The target is an HdeA/HdeB family protein from Rhodobacterales.

Target sequence: MTRIALALLLLATPALAQETKEASCGYQAQVIRAIQEARMDRVKLRDVMKVIVASNPPWPANYSKAIPTYAPWVYDQKMRDLRKTDLGTSFEQQCLEQWELIQEQQKQLGN

Starting nanobody, numbered sequentially along its chain: EVQLVESGGGVVQPGGSLRLSCVASRIENDGSSMAWYRQTPGNQRDWLATIFKQFFRFYADSVKGRFTVSRDNAKNTVYLQMNSLRPEDTALYYCRDSEGGYWGQGTLVTVSS

Structure prediction before any mutation:
């Protein structure tokens, strides 16, 4: 398809990548890394969302709504472990590995 | 104002299995973060597992591969399936609504010959 070949090369990189599982999982991982950095900087759990949102984060704003969900888990980790472990990478791997299962479960719940 | 009630604890032999349940009085939708902890004598509560919504499950290294967290939103219940139990798994097990900061009363698990 001639239009597809040229248009996909010109248009495919930014828009389609942002809507893929790779983009979604990547943004969620960035959110988690920001929470981890904030805790290592000793930001209080009750302040973490405000601090991160004020930093003008690079992800689409709707992903910031997940901060209250992820932050308690990050703050329950031992500080020693946070210095040695990238929690965002752990989350991203599970997000990518389970993408089809997540989509199937969302169909059953979302109707 | 969430009340959490754990159950399913008991005495089990090494290598055995138990399934703990945590029933919440009110969970609106599947958005909350639910977690399991345990406390052994002389130690602070240790995080064991967390489930985000329906999809993401994370485990402490000490239980990875042996314990599985899951939830049933229709019953407002979170489960901890514990397999290959060891004497060092003996503890008081707590469920937590991590977003709200609520704790259950705990259920005792004893792994003994």
């Amino acid at each position: 398809m001639t239009r597809i070949a040229l248009a996909l090369l010109l248009l495919a990189t930014p828009a389609l990548a942002q809507e893929t599982k790779e983009a979604s999982c990547g943004y969620q991982a960035q959110v988690i890394r920001a929470i981890q950095e904030a805790r290592m900087d000793r930001v209080k759990l009750r302040d973490v969302m405000k601090v991160i949102v004020a930093s003008n984060p690079p992800w689409p704003a709707n992903y910031s709504k997940a901060i209250p969900t992820y932050a308690p888990w990050v703050y329950d980790q031992k500080m020693r472990d946070l210095r040695k472990t990238d929690l965002g990478t752990s989350f991203e791997q599970q997000c990518l590995e389970q993408w089809e299962l997540i989509q199937e479960q969302q169909k059953q719940l979302g109707n | 104002e969430v009340q959490l009630v754990e159950s399913g604890g008991g005495v089990v032999q090494p290598g055995g299995s138990l399934r703990l349940s945590c029933v919440a009085s009110r969970i609106e939708n599947d958005g909350s973060s639910m977690a399991w902890y345990r406390q052994t004598p002389g130690n602070q509560r240790d995080w064991l597992a967390t489930i985000f919504k329906q999809f993401f499950r994370f485990y402490a290294d000490s239980v990875k591969g042996r314990f599985t967290v899951s939830r049933d939103n229709a019953k407002n219940t979170v489960y901890l399936q514990m397999n290959s139990l060891r004497p060092e798994d003996t503890a008081l097990y707590y469920c937590r609504d991590s977003e709200g900061g609520y704790w259950g009363q705990g259920t005792l698990v004893t792994v003994s010959s």

All structures and outcomes here are computed predictions, and none comes from an assay.

## Round 1

True or false: F58L/R96S would boost the binder's affinity for the target?

False; predicted affinity falls sharply. In the starting binder, F58 in CDR2 lies against target W73, S90, F91 and Q94, while R96 in CDR3 forms a salt bridge with target D76. The variant has no reliable placement on the target. Losing the aromatic ring, the charge pair or both could be responsible.

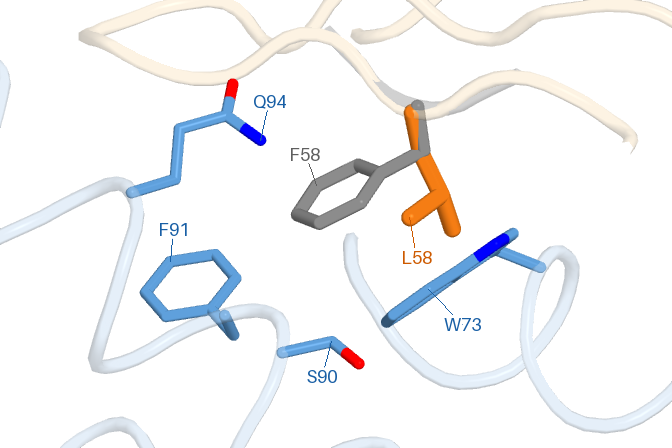
F58L laid onto the earlier pose, with the old side chain gray, the new one orange and target W73, S90, F91 and Q94 blue. Dashes in these pictures mark polar contacts in a single prediction; a bond that most other predictions lack is treated as absent in the text.

## Round 2

I only have budget for variants predicted to bind better. Does S98D qualify?

It doesn't; predicted binding drops steeply. Binder S98 in CDR3 just grazes target P72 and D76, and with aspartate there, no convincing complex emerges. The larger side chain may fit poorly, and its negative charge could also repel D76.

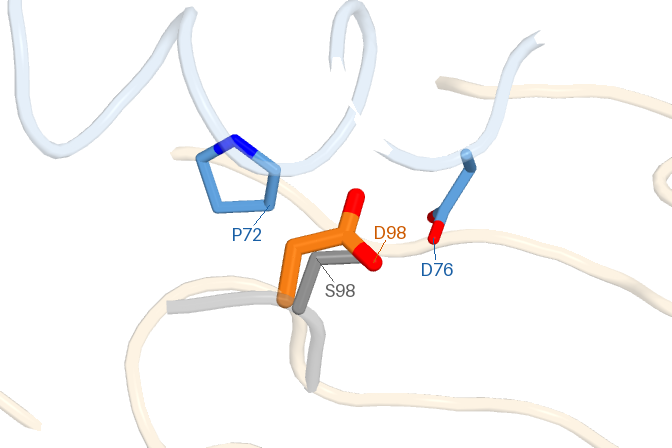
S98D laid onto the earlier pose, beside target P72 and D76.

## Round 3

Can I order R57I without worrying about losing binding?

No, binding is predicted to drop. Binder R57 in CDR2 makes a backbone hydrogen bond to target Q94, whereas isoleucine makes one to target Q98. A side chain branched close to the backbone may reposition the loop, but the change of partner alone does not explain the loss.

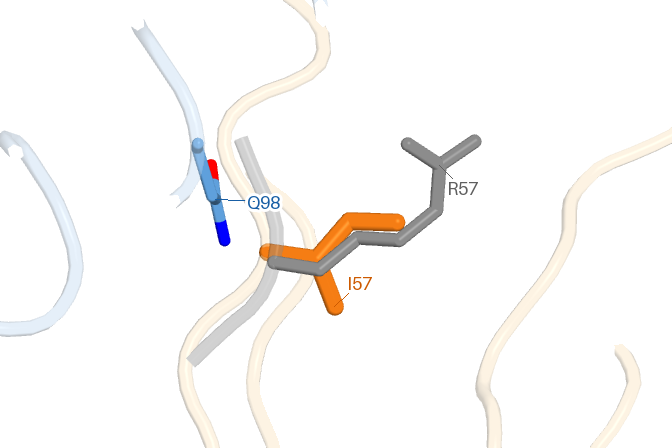
R57I near target Q98, with the old binder laid onto the new pose.

## Round 4

What's the likely effect of S33Q?

A large loss in predicted binding. Binder S33 in CDR1 brushes target T69, and the glutamine variant cannot be placed with confidence. A long polar side chain may be hard to accommodate here without suitable hydrogen-bond partners.

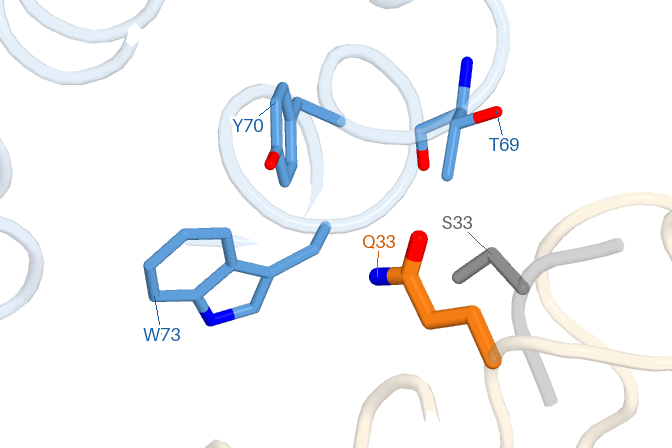
S33Q with target T69, Y70 and W73.

## Round 5

True or false: S32N would raise affinity?

True, predicted affinity goes up, and the S32N variant becomes the running best. Binder S32 in CDR1 has no consistent contact with the target, while asparagine just reaches target T69. Its longer amide side chain may suit this polar spot, though so faint a contact is only a partial explanation.

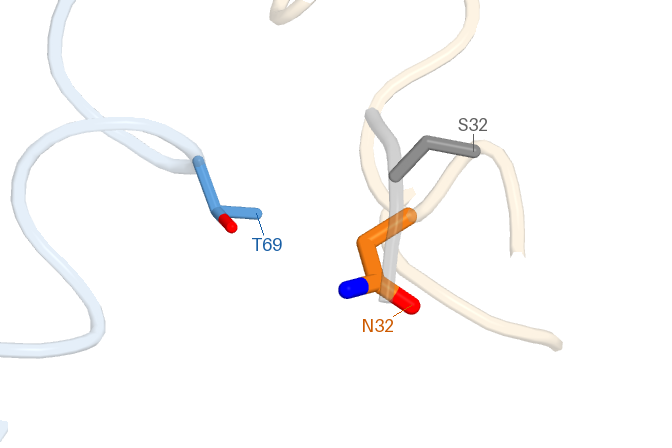
S32N beside target T69.

## Round 6

If my budget covers only predicted improvements, does S98N qualify?

It doesn't; modelled binding is far weaker. In the running best, S98 rests against target P72, but asparagine leaves the binder without a dependable pose. Since this neutral residue fares poorly just as aspartate does, size or shape probably matters beyond charge.

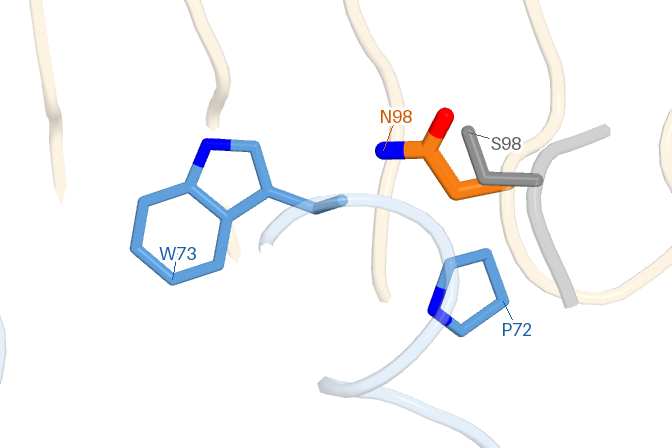
S98N with target P72 and W73.

## Round 7

With S32N in place, can I order S98D without risking binding?

No, a large drop is predicted. The fit of binder S98 against target P72 again gives way to an uncertain complex. The replacement in CDR1 does not appear to make aspartate any more acceptable in CDR3.

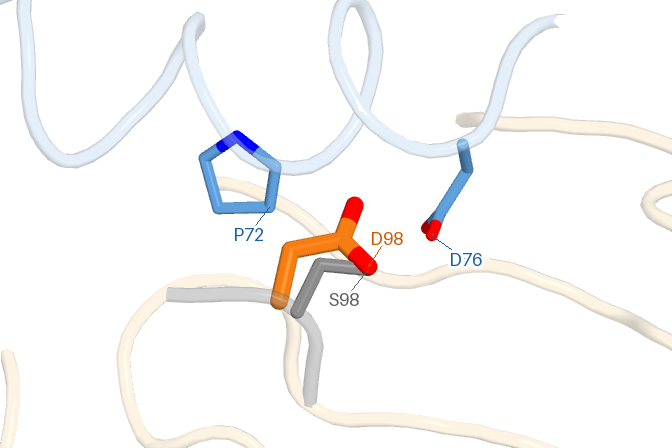
S98D overlaid on the earlier pose, with target P72 and D76.

## Round 8

What is F52W likely to do?

It is predicted to weaken binding greatly. Binder F52 in CDR2 nestles among target T69, Y70 and W73, a largely aromatic patch well suited to a phenyl ring. Tryptophan yields no trustworthy pose, perhaps because its double ring is too bulky for that space.

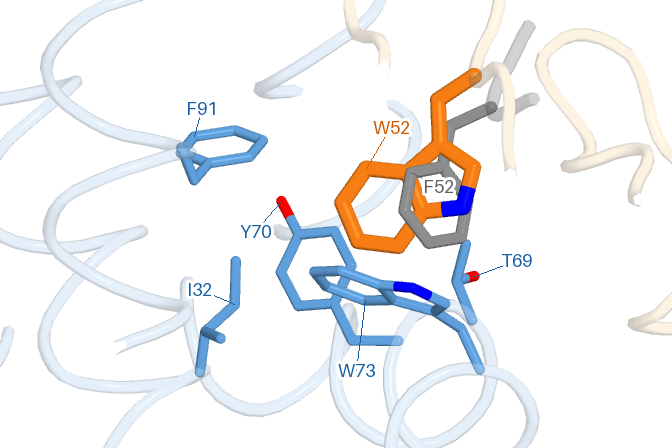
F52W among target I32, T69, Y70, W73 and F91.

## Round 9

True or false: E99Q would strengthen binding?

False; computed affinity goes down. Binder E99 in CDR3 sits against target P68 and T69 and hydrogen-bonds to T69. Glutamine loses that bond and only skims target P68, T69 and P72. The two side chains are similar in size, so the carboxylate may be the better hydrogen-bond acceptor in this pose.

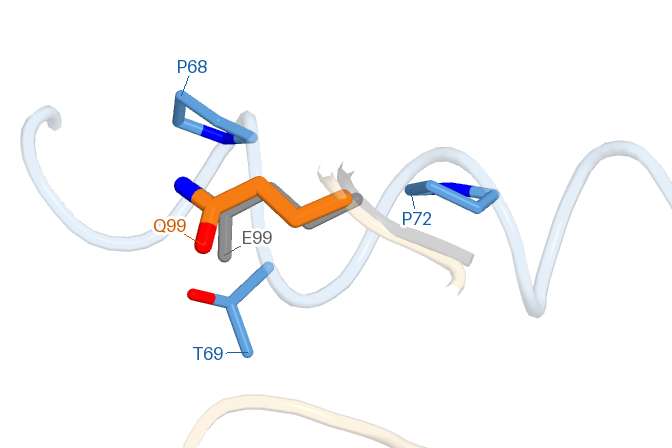
E99Q with target P68, T69 and P72.

## Round 10

I can pay only for expected gains in binding. Does F52Y/F56M make the cut?

It doesn't; predicted binding falls a long way. Binder F52 meets target T69, Y70 and W73, while its CDR2 neighbour F56 covers target F91, Q94, C95 and I102. Adding a hydroxyl to one ring and trading the other for a flexible chain leaves no credible complex. Neither replacement can be blamed individually.

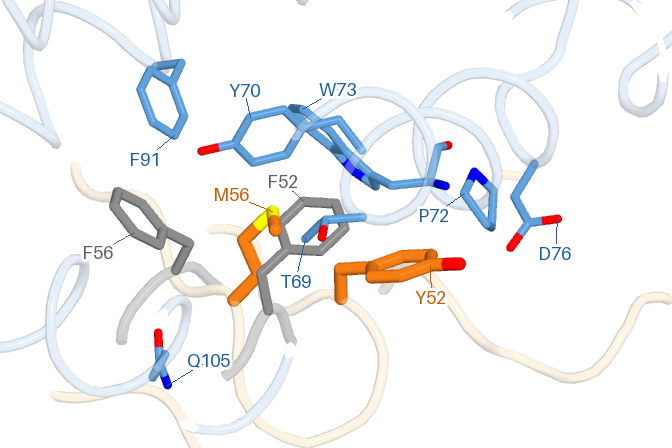
F52Y/F56M with target residues including T69, Y70, W73 and F91.

## Round 11

Is S33Y safe to order if I want to keep binding?

No, binding is expected to decline. Where binder S33 only grazes target T69, tyrosine lies against target P72 and W73, and binder Q54 gains a hydrogen bond to target Q105. However, binder E99 loses its contacts with target P68 and T69, including the hydrogen bond. The ring may cost more elsewhere than it adds locally.

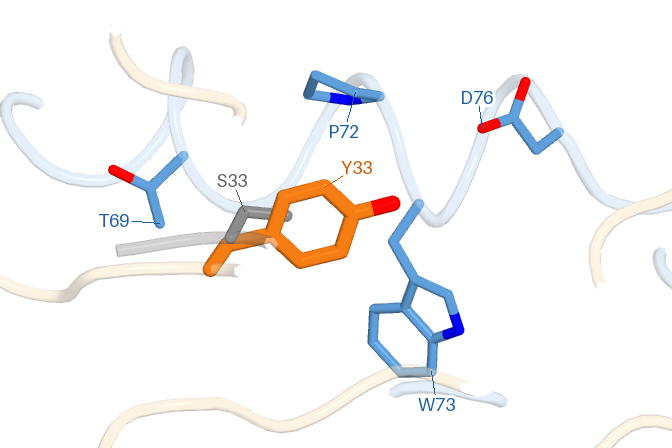
S33Y with target T69, P72, W73 and D76.

## Round 12

What should I expect from S33E/F52T?

A severe loss of predicted binding, with no clear docking position. In the running best, both S33 and F52 reach target T69, and F52 also meets target Y70 and W73. The new charge, the missing ring or both may be at fault.

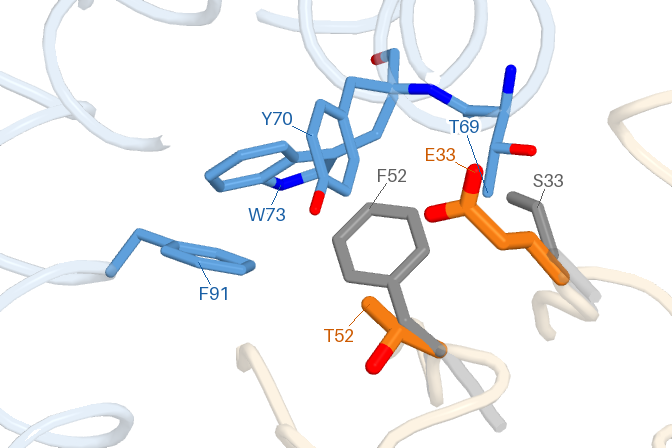
S33E/F52T laid onto the earlier pose, with target T69, Y70, W73 and F91.

## Round 13

True or false: F52N/F56I would boost affinity?

True, modelled affinity rises, and both replacements join S32N in the running best. Binder N52 exchanges the ring's packing for a hydrogen bond to target Y70. Binder I56 keeps the hydrophobic contacts with target F91 and I102 but gives up Q94 and C95.

The binder also shifts. Its Y37 gains a hydrogen bond to target Q77, its D46 a salt bridge with target K78, and its Q54 a backbone hydrogen bond to target Q106. Meanwhile, binder T50 leaves target W73, and binder F55 lets go of target Q98 and I102. This round alone cannot say which replacement helps.

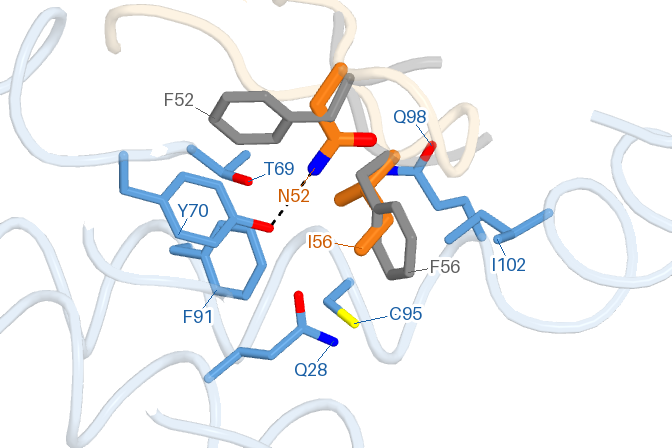
F52N/F56I near target Y70, F91 and I102, with the old binder laid onto the new pose.

## Round 14

On a budget reserved for predicted gains, does N52F qualify?

It qualifies; predicted binding goes up, making this the running best. The restored ring replaces the hydrogen bond to target Y70 with packing against target T69, Y70, W73 and F91. Binder T50 returns to target W73 and hydrogen-bonds to it, and binder K53 meets target T69. These gains apparently outweigh losing binder Q54's bond to target Q106 and binder F58's contact with target Y70.

Only F56I now separates this design from that of round 5, so it earns the credit for the net gain since then.

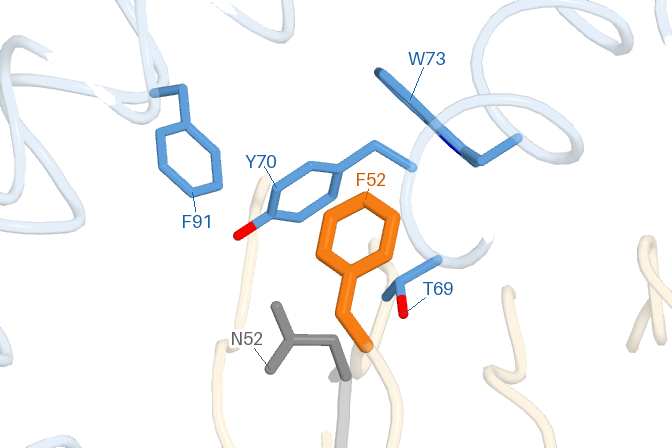
N52F among target T69, Y70, W73 and F91.

## Round 15

Can I order F55Y/S98D without fear of weaker binding?

No, predicted binding is much weaker, and the complex becomes uncertain. In the running best, F55 in CDR2 leans on target Q105 and L109, while S98 touches target P72 and now hydrogen-bonds to target D76. A charged aspartate side chain cannot donate such a bond. Its earlier losses make S98D the likelier cause, though this pair does not isolate it.

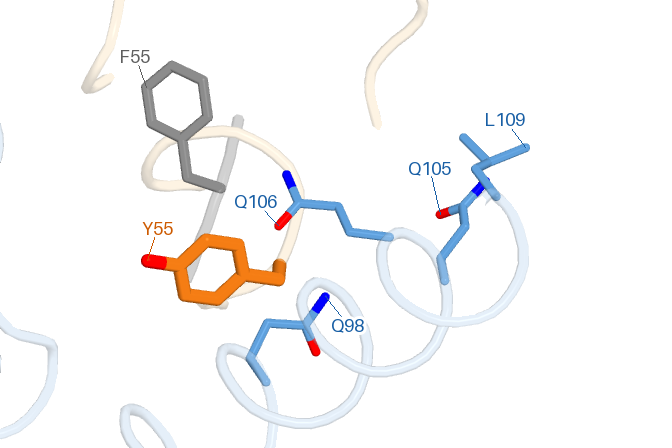
F55Y with target Q98, Q105, Q106 and L109.

## Round 16

What's the likely effect of F55W?

No real change in predicted binding, so the running best keeps F55. Tryptophan rests on target Q106 instead of Q105 and L109. This stretch of target helix seems to accept a larger ring without rewarding it.

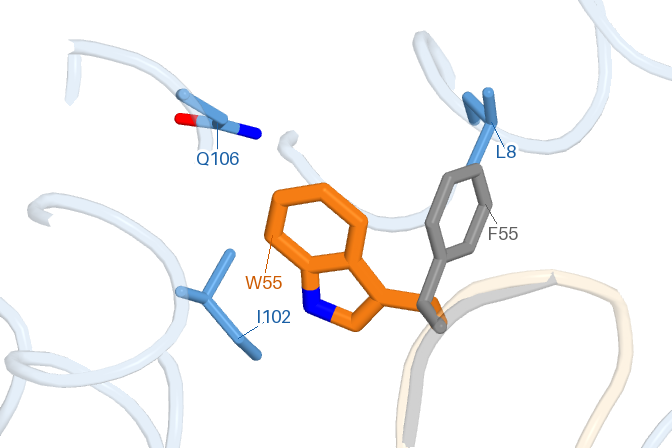
F55W near target L8, I102 and Q106, with the old binder laid onto the new pose.

## Round 17

True or false: F55Y alone would increase affinity?

False; predicted affinity stays about level, and the running best is unchanged. Tyrosine keeps the contact with target L109 and trades target Q105 for Q106. The added hydroxyl appears tolerated, which points to S98D as the source of the loss in round 15.

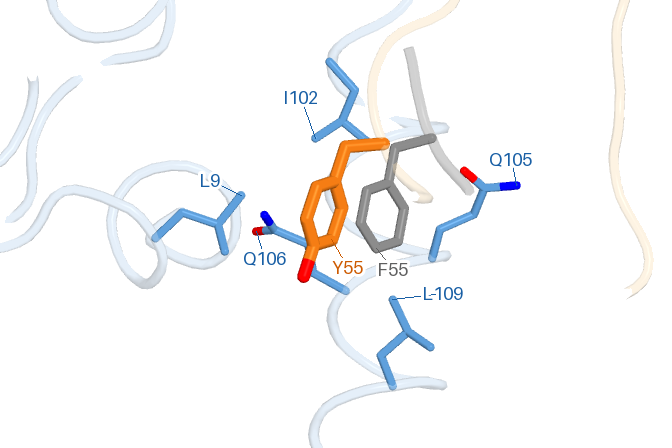
F55Y with target residues including I102, Q105, Q106 and L109.

## The overall best

Which design comes out ahead?

The design from round 14, carrying S32N/F56I, is predicted to bind far better than the starting nanobody, and its interface is modelled with confidence.

Final sequence: EVQLVESGGGVVQPGGSLRLSCVASRIENDGNSMAWYRQTPGNQRDWLATIFKQFIRFYADSVKGRFTVSRDNAKNTVYLQMNSLRPEDTALYYCRDSEGGYWGQGTLVTVSS

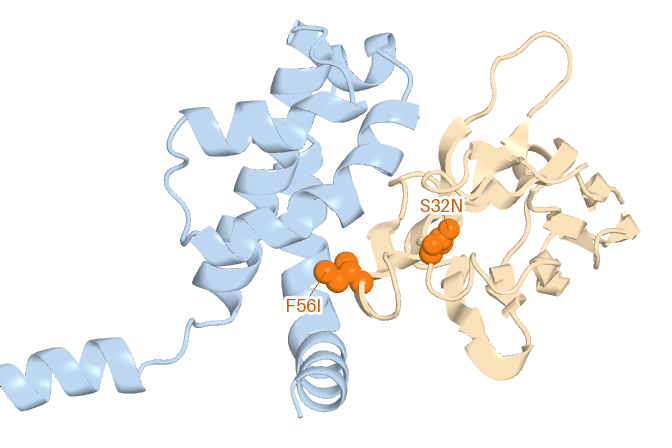
The whole final complex, with the target pale blue, the binder pale orange and the side chains that differ from the start as orange spheres.

What does this target want from a binder?

The predictions favor hydrophobic cover for the target's aromatic patch of Y70, W73 and F91, supplied by binder W47, F52 and F58. At binder position 52, phenylalanine does better than tryptophan or asparagine. At 56, facing target F91 and I102, compact isoleucine does better than phenylalanine. Position 55 accepts phenylalanine, tyrosine or tryptophan about equally.

Around this core, the favored model pairs binder R96, D46 and K64 with the oppositely charged target D76, K78 and E97, and hydrogen-bonds binder Y37, T50 and the Y59 backbone to target Q77, W73 and Q94. None of these pairings is tested alone.

The predictions also favor asparagine at binder position 32 and small serines at 33 and 98. They argue against R57I, E99Q and the larger side chains tried at 33, and strongly against aspartate or asparagine at 98, beside target P72 and D76.